Interviewer: The target is an HTH MarR-type domain-containing protein from Eubacteriales: MEQPNIFMSYLRVTQHMSQQFRSHFGRLDLTFPQALVLTVLGEDGPVPISALAERTGSANSTVSGIVDRLEKLGLARRQRSETDRRVIYVCATEKYNALRAKAATDVSGYFSSLLSGMSQEDRAMIAAAFQKLDDALLQAGTEQPGP

The starting design is a 67-residue minibinder: SNPFGIVLYVYVLGDQLKKIRPVAERIQELERQGEEDSPEYRRARREFDRKLAQHARDEAQMLKVLQ

Computed backbone of the complex, before any changes:
């Protein structure tokens, strides 16, 4: 059996976290572009389609299709601007806001449970290991400019 | 800042990393066997690079939005 390396450990930890989040939050069945748009709506509130396109790095037509899907899921709705009828805002729905509130509670509960199962010593060891890794990655980025 | 954004990040980007892991394991196994010149190694390396690049692009987009 090969010794675990740092990259493989990162992949395994990420996989385990994803599995536990799925068991806590149920299935959201979202693609990455849908998740990205929802994240913007959660941060900025009502936004024009063009702003979503800019924030997500997507074409307006692509974002429009994503919003169509989110409307079918009940997570977003379109609303025309009162001052310029050519401008379409995308708004979070009550269903999306409820999911956001539940996620906040469940994320807090998940981390509380995880930490309560660890000793203070183990938590400190993990924190120190991540700090060393972060330092090494930052140092590698600063030490490898071209000659 | 956005707990739901964190949930979406872990769900979606974690799923991508789950798919990368077996390819990384296969590359390591082939390296252990001295098969770095094999067609299987070249295919696995290309698949790994492609998946990792897509993951890195998606991660950067999500972090930009979460900032």
């Amino acid at each position: 059996m090969e010794q675990p390396n740092i990259f493989m450990s990162y992949l395994r930890v990420t996989q385990h976290m994803s599995q536990q989040f799925r068991s806590h939050f149920g299935r959201l069945d979202l693609t990455f572009p849908q998740a990205l748009v929802l994240t913007v709506l959660g941060e900025d509130g009502p936004v024009p389609i063009s702003a979503l396109a800019e924030r997500t790095g997507s074409a307006n037509s692509t974002v429009s299709g994503i919003v169509d899907r989110l409307e079918k899921l009940g997570l977003a709705r379109r609303q025309r601007s009162e001052t310029d009828r050519r401008v379409i805002y995308v708004c979070a729905t009550e269903k999306y806001n409820a999911l956001r509130a539940k996620a906040a509670t469940d994320v807090s509960g998940y981390f509380s449970s995880l930490l309560s199962g660890m000793s203070q010593e183990d938590r400190a060891m993990i924190a120190a290991a991540f700090q060393k890794l972060d330092d090494a990655l930052l140092q590698a980025g600063t030490e490898q400019p071209g000659p | 800042s956005n707990p739901f954004g964190i949930v979406l990040y872990v769900y979606v980007l974690g799923d991508q990393l789950k798919k990368i892991r077996p390819v990384a394991e296969r590359i390591q196994e082939l390296e252990r066997q001295g098969e770095e010149d094999s067609p299987e190694y070249r295919r696995a390396r290309r698949e790994f690079d492609r998946k990792l690049a897509q993951h890195a692009r998606d991660e950067a987009q999500m972090l930009k939005v979460l900032q």

Where do they meet?

Designer: The binder's first helix runs from the target's Y96 and L99, past F21 and R22, to M8. Its second helix lies against the target's F7, F32, L36 and T39. All structures and binding effects here are computed predictions, not experimental measurements.

Interviewer: Each mutant is compared with the baseline, the best design so far. What about L to M at position 8, E to L at 25 and Q to H at 28?

Designer: That is predicted to weaken binding. Binder L8 rests on target A35, and the other two positions on target M8. The mutant has no reliable placement, so its contacts cannot explain the loss.

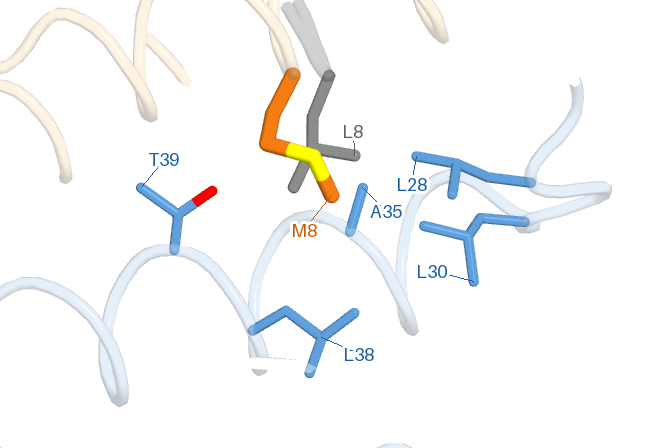
L to M at position 8 near target A35 and L38, with the old side chain gray, the new one orange and target residues blue. Dashes in these pictures mark polar contacts in a single prediction; the discussion ignores those that don't recur across predictions.

Interviewer: And L to Y at position 8, D to N at 15 and E to V at 25?

Designer: The modelled interface deteriorates, again without a dependable pose. Tyrosine may crowd target A35, and asparagine lacks the charge that pairs with target R22, but neither change is isolated.

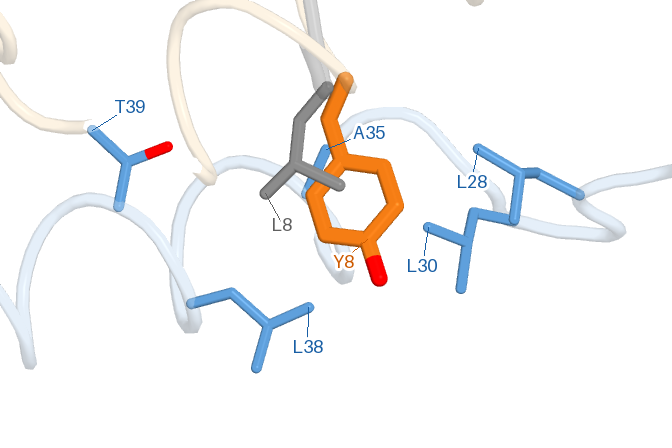
L to Y at position 8, near target A35 and L38.

Interviewer: What about Q to K at position 28 and K to R at 64?

Designer: Predicted binding holds steady. The new lysine leaves target M8, while the arginine only grazes target R55. The starting design remains the baseline.

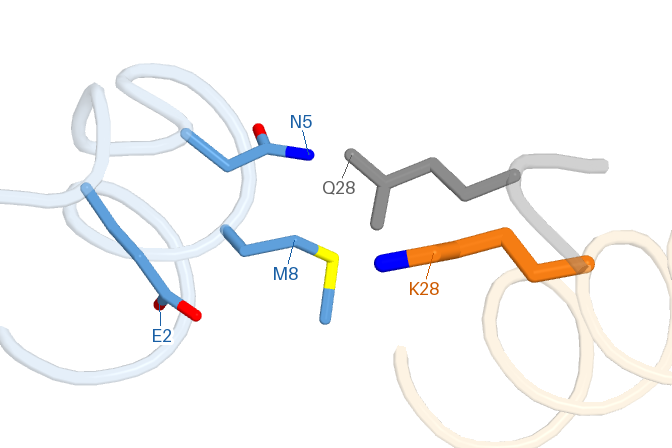
Q to K at position 28, near target N5 and M8.

Interviewer: F to M at position 4, with Q to L at 61?

Designer: This is predicted to boost binding greatly, and both changes enter the baseline. Methionine keeps the ring's contacts with target Y96, L99, R100 and A103, perhaps fitting more flexibly. Leucine gives up a hydrogen bond to the target's T56 backbone, but may better suit its hydrophobic neighbors, target F32 and L36. Either change could be responsible.

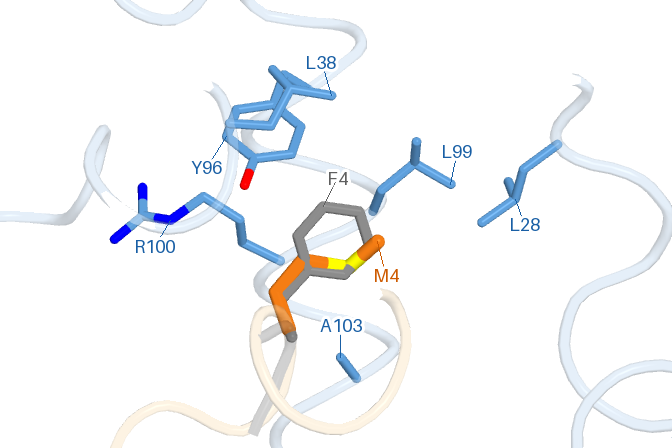
F to M at position 4, among target Y96, L99, R100 and A103.

Interviewer: V to I at position 12, A to L at 24 and M to R at 62?

Designer: The modelled interface deteriorates sharply. Position 12 loses target T31 and position 62 loses target A35 and T39, although leucine reaches target F7. Putting arginine's charge against a largely nonpolar patch is a plausible cause.

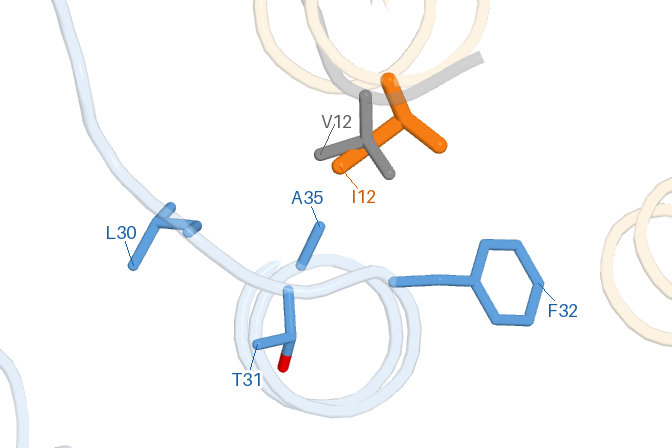
V to I at position 12, near target T31, F32 and A35.

Interviewer: How about N to D at position 2, R to M at 21 and F to Y at 48?

Designer: Binding is expected to stay much the same. Aspartate gains a salt bridge with target R100, but hydrogen bonds to target T39 and Q15 disappear and contact with target F7 fades. These effects may cancel.

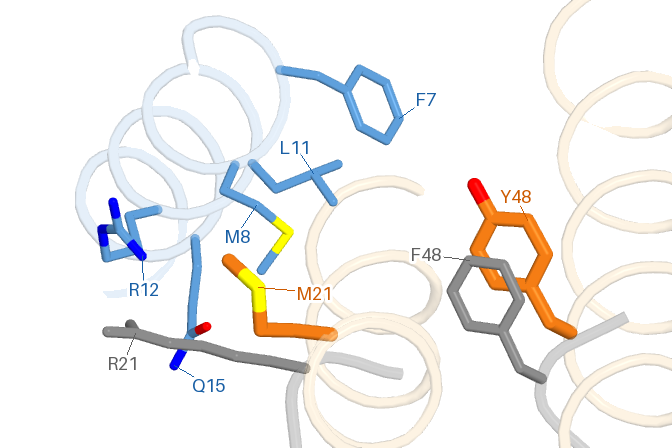
R to M at position 21 and F to Y at 48, near target F7, L11 and Q15.

Interviewer: L to I at position 17 and H to M at 55?

Designer: The prediction hardly moves. Isoleucine trades target Y10 for Q15, and methionine loses the histidine's marginal contact with target Y10.

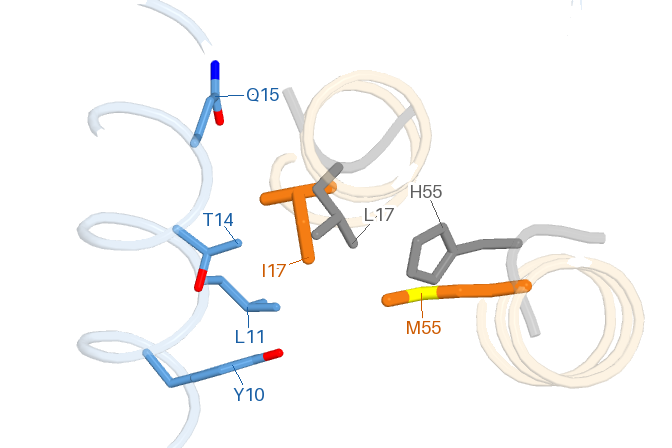
L to I at position 17 and H to M at 55, near target Y10 and T14.

Interviewer: V to P at position 10, R to N at 21 and R to G at 32?

Designer: These are predicted to diminish binding severely, and no trustworthy pose emerges. The valine sits against target M17, S18 and F21. Proline lacks the backbone hydrogen a helix needs, and glycine adds flexibility, so the first helix may suffer.

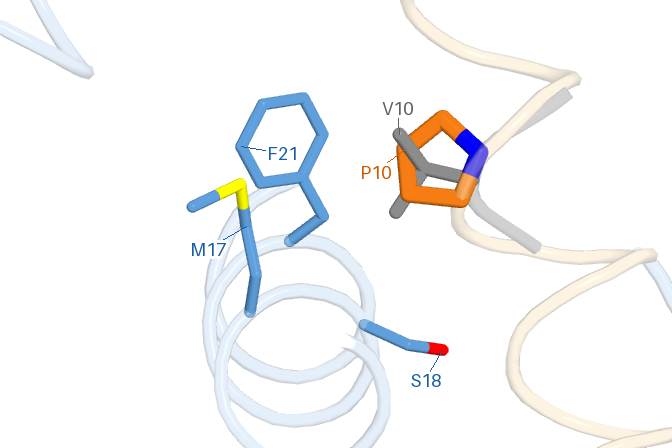
V to P at position 10, near target M17, S18 and F21.

Interviewer: R to Y at position 21, F to G at 48 and L to Y at 52?

Designer: The modelled interface is about as good as before. Position 21 swaps its hydrogen bond to target Q15 for packing against target M8 and L11. Positions 48 and 52 release target F7, suggesting that contact is dispensable here.

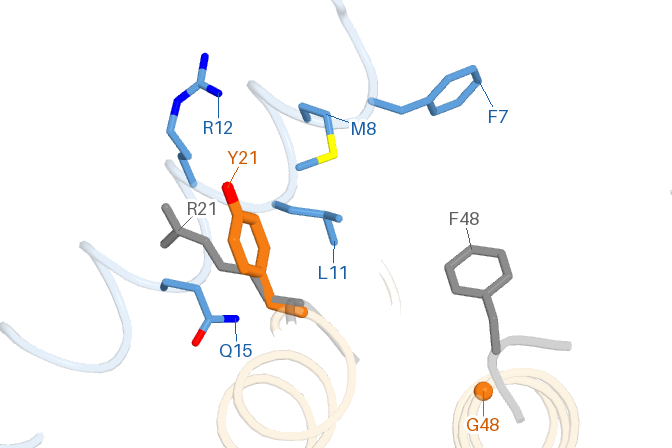
R to Y at position 21 and F to G at 48, near target F7, M8 and L11.

Interviewer: What follows from M to L at position 4 and Y to R at 11?

Designer: Predicted binding weakens. Leucine retains methionine's partners, but position 11 loses target F25 and brings a positive charge beside target R22. Repulsion may be the problem.

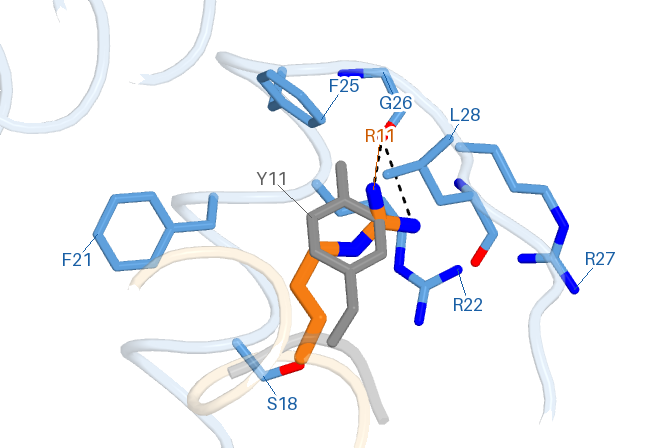
Y to R at position 11, near target R22 and F25.

Interviewer: And Y to W at position 11, with R to N at 21?

Designer: No real difference is predicted. Tryptophan keeps much of tyrosine's packing and its hydrogen bond to the target's G26 backbone, while asparagine still bonds to target Q15.

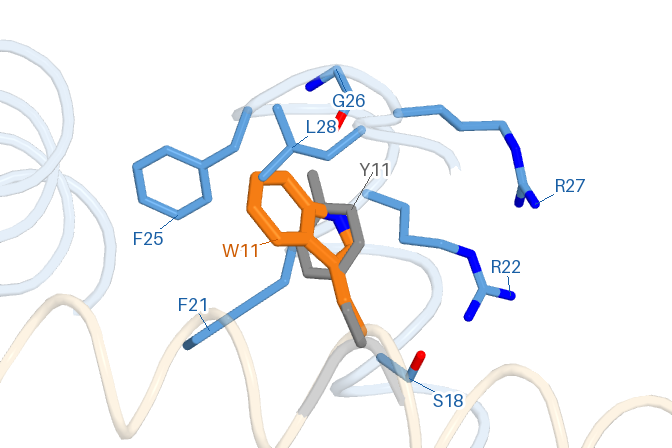
Y to W at position 11, near target R22, F25 and G26.

Interviewer: Y to F at position 11 and E to V at 31?

Designer: Modelled binding stays level. Phenylalanine covers the same surface without tyrosine's hydrogen bonds to target F21 and G26, so the hydroxyl seems unnecessary. Position 31 stays clear of the target.

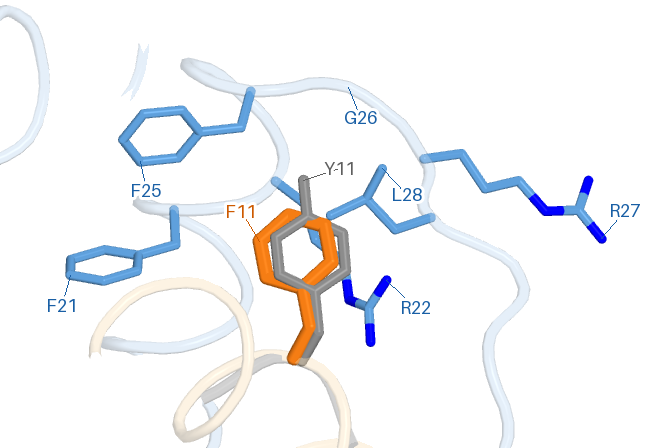
Y to F at position 11, near target F21, F25 and G26.

Interviewer: N to S at position 2, V to T at 10 and F to L at 48?

Designer: This mutant is predicted to diminish binding. Position 2 shifts its hydrogen bond from target T39 to E43, and position 48 leaves target F7. Threonine keeps valine's contacts, but its hydroxyl may suit target M17 and F21 poorly.

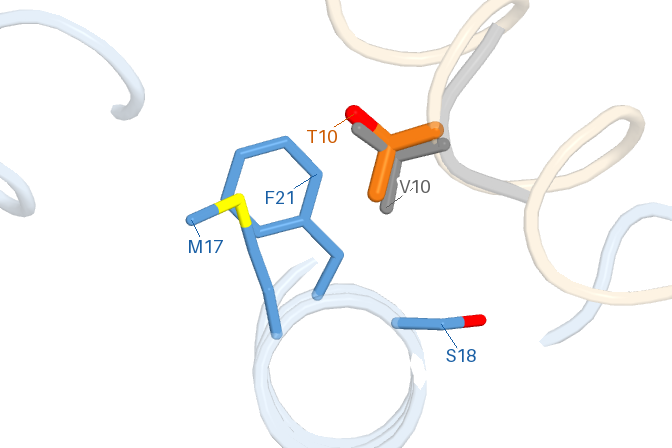
V to T at position 10, near target M17, S18 and F21.

Interviewer: A to S at position 24, E to D at 31 and D to E at 58?

Designer: The modelled interface deteriorates. Serine still brushes target M8 and glutamate still meets target F32. Binder V12 loses target A35, but otherwise the contacts explain little.

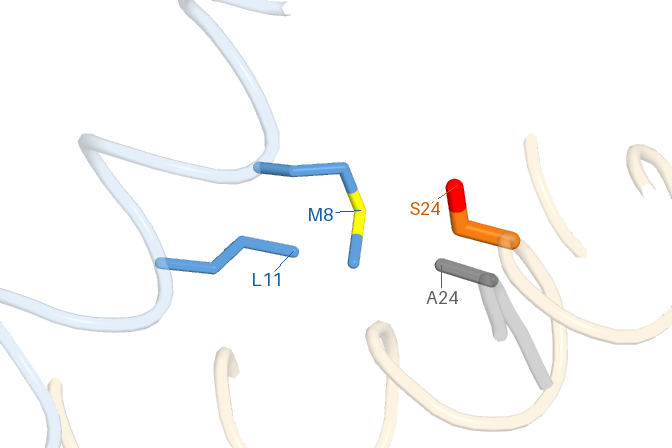
A to S at position 24, near target M8 and L11.

Interviewer: D to A at position 15 and K to A at 18?

Designer: Predicted binding is essentially unchanged. Position 18 still touches target Q15, while position 15 loses its salt bridge with target R22, which apparently adds little.

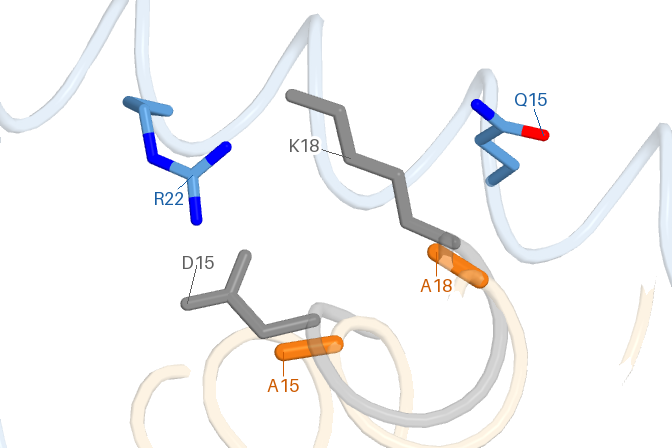
D to A at position 15 and K to A at 18, near target Q15 and R22.

Interviewer: Y to M at position 11, D to G at 15 and E to K at 47?

Designer: The modelled interface improves, and all three join the baseline. Methionine lies against target F21, R22 and L28, possibly fitting better than a ring. Glycine drops the salt bridge and just skims target S18, while position 47 makes no lasting contact. The credit cannot be divided.

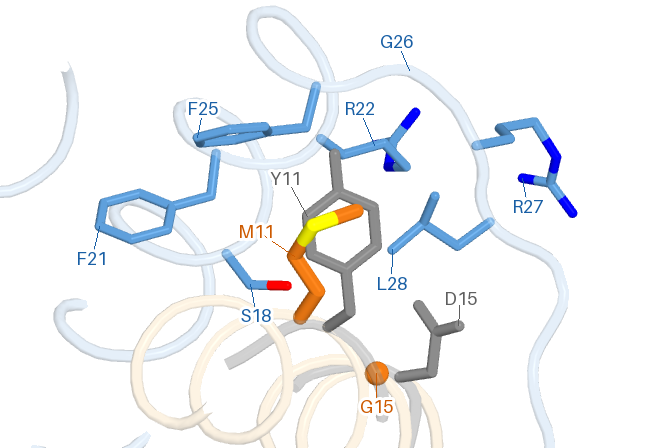
Y to M at position 11 and D to G at 15, near target F21, R22 and L28.

Interviewer: L to F at position 52, D to Y at 58 and L to F at 61?

Designer: Together they are predicted to weaken binding greatly. Position 52 slips away from target F7. Tyrosine reaches target P33, but binder positions 13 and 61 lose target F32, suggesting the added rings crowd it.

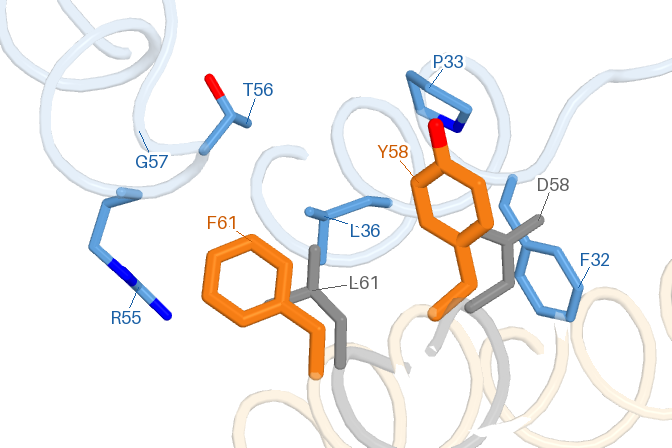
D to Y at position 58 and L to F at 61, near target F32, P33 and L36.

Interviewer: M to I at position 11 and L to W at 52?

Designer: That pair is predicted to strengthen binding and is carried forward. Isoleucine keeps target F21, R22 and L28, and tryptophan keeps target F7. A snugger fit is possible, but the unchanged partners leave the cause open.

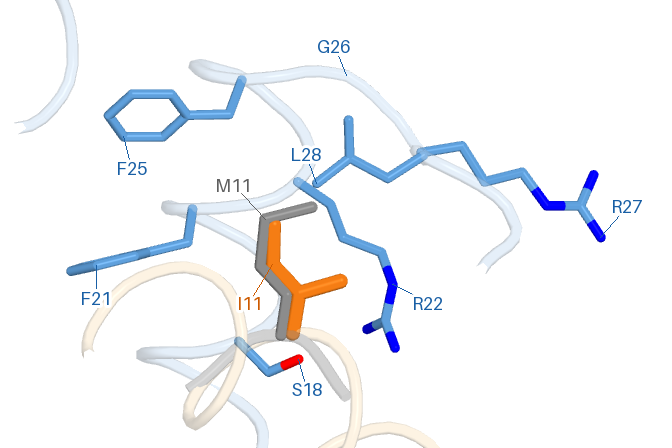
M to I at position 11, near target F21, R22 and L28.

Interviewer: R to Y at position 21, W to M at 52 and D to W at 58?

Designer: Here the modelled interface deteriorates badly. Position 21 loses its hydrogen bond to target Q15, and position 52 loses target F7. The new tryptophan reaches target P33 while binder L13 loses target F32, again suggesting crowding.

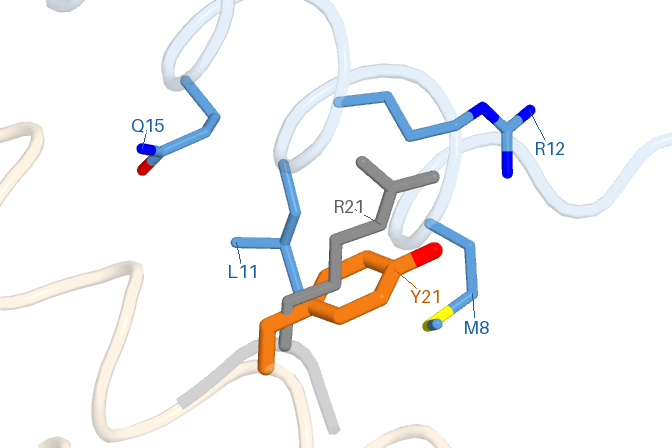
R to Y at position 21, near target M8, L11, R12 and Q15.

Interviewer: Which design is best overall?

Designer: The one carrying M4, I11, G15, K47, W52 and L61, which has a confidently modelled interface and is predicted to bind far better than the start: SNPMGIVLYVIVLGGQLKKIRPVAERIQELERQGEEDSPEYRRARRKFDRKWAQHARDEALMLKVLQ

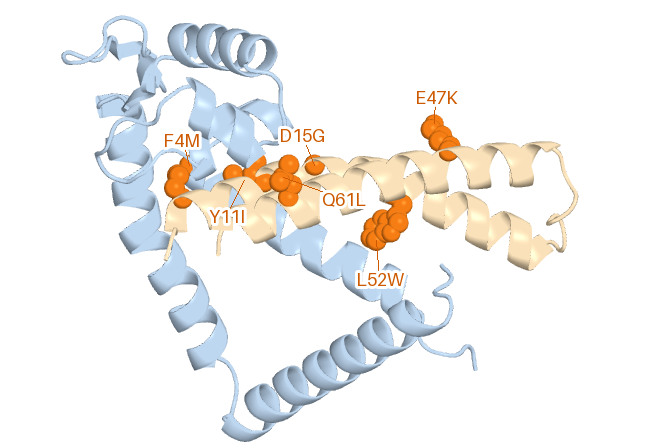
The final complex, with the target pale blue, the binder pale orange and side chains that differ from the start as orange spheres.

Interviewer: So what does this target want from a binder?

Designer: The predictions favor well-fitted hydrophobic side chains. On the binder's first helix, that means methionine at 4 against target Y96 and L99, leucine at 8 and valine at 12 against target A35, and valines at 7 and 10 with isoleucine at 11 around target F21. Binder L13, L61 and M62 cover target F32, with V65 alongside on target L36. Tryptophan at 52 appears to suit target F7, while the salt bridge from position 15 looks optional.

The predictions disfavor positive charge at 11 or 62, proline or a polar side chain at 10, and large rings at 58 and 61. Every mutant replacing binder D58 fares worse. Because the changes come in groups, each of these preferences remains an inference.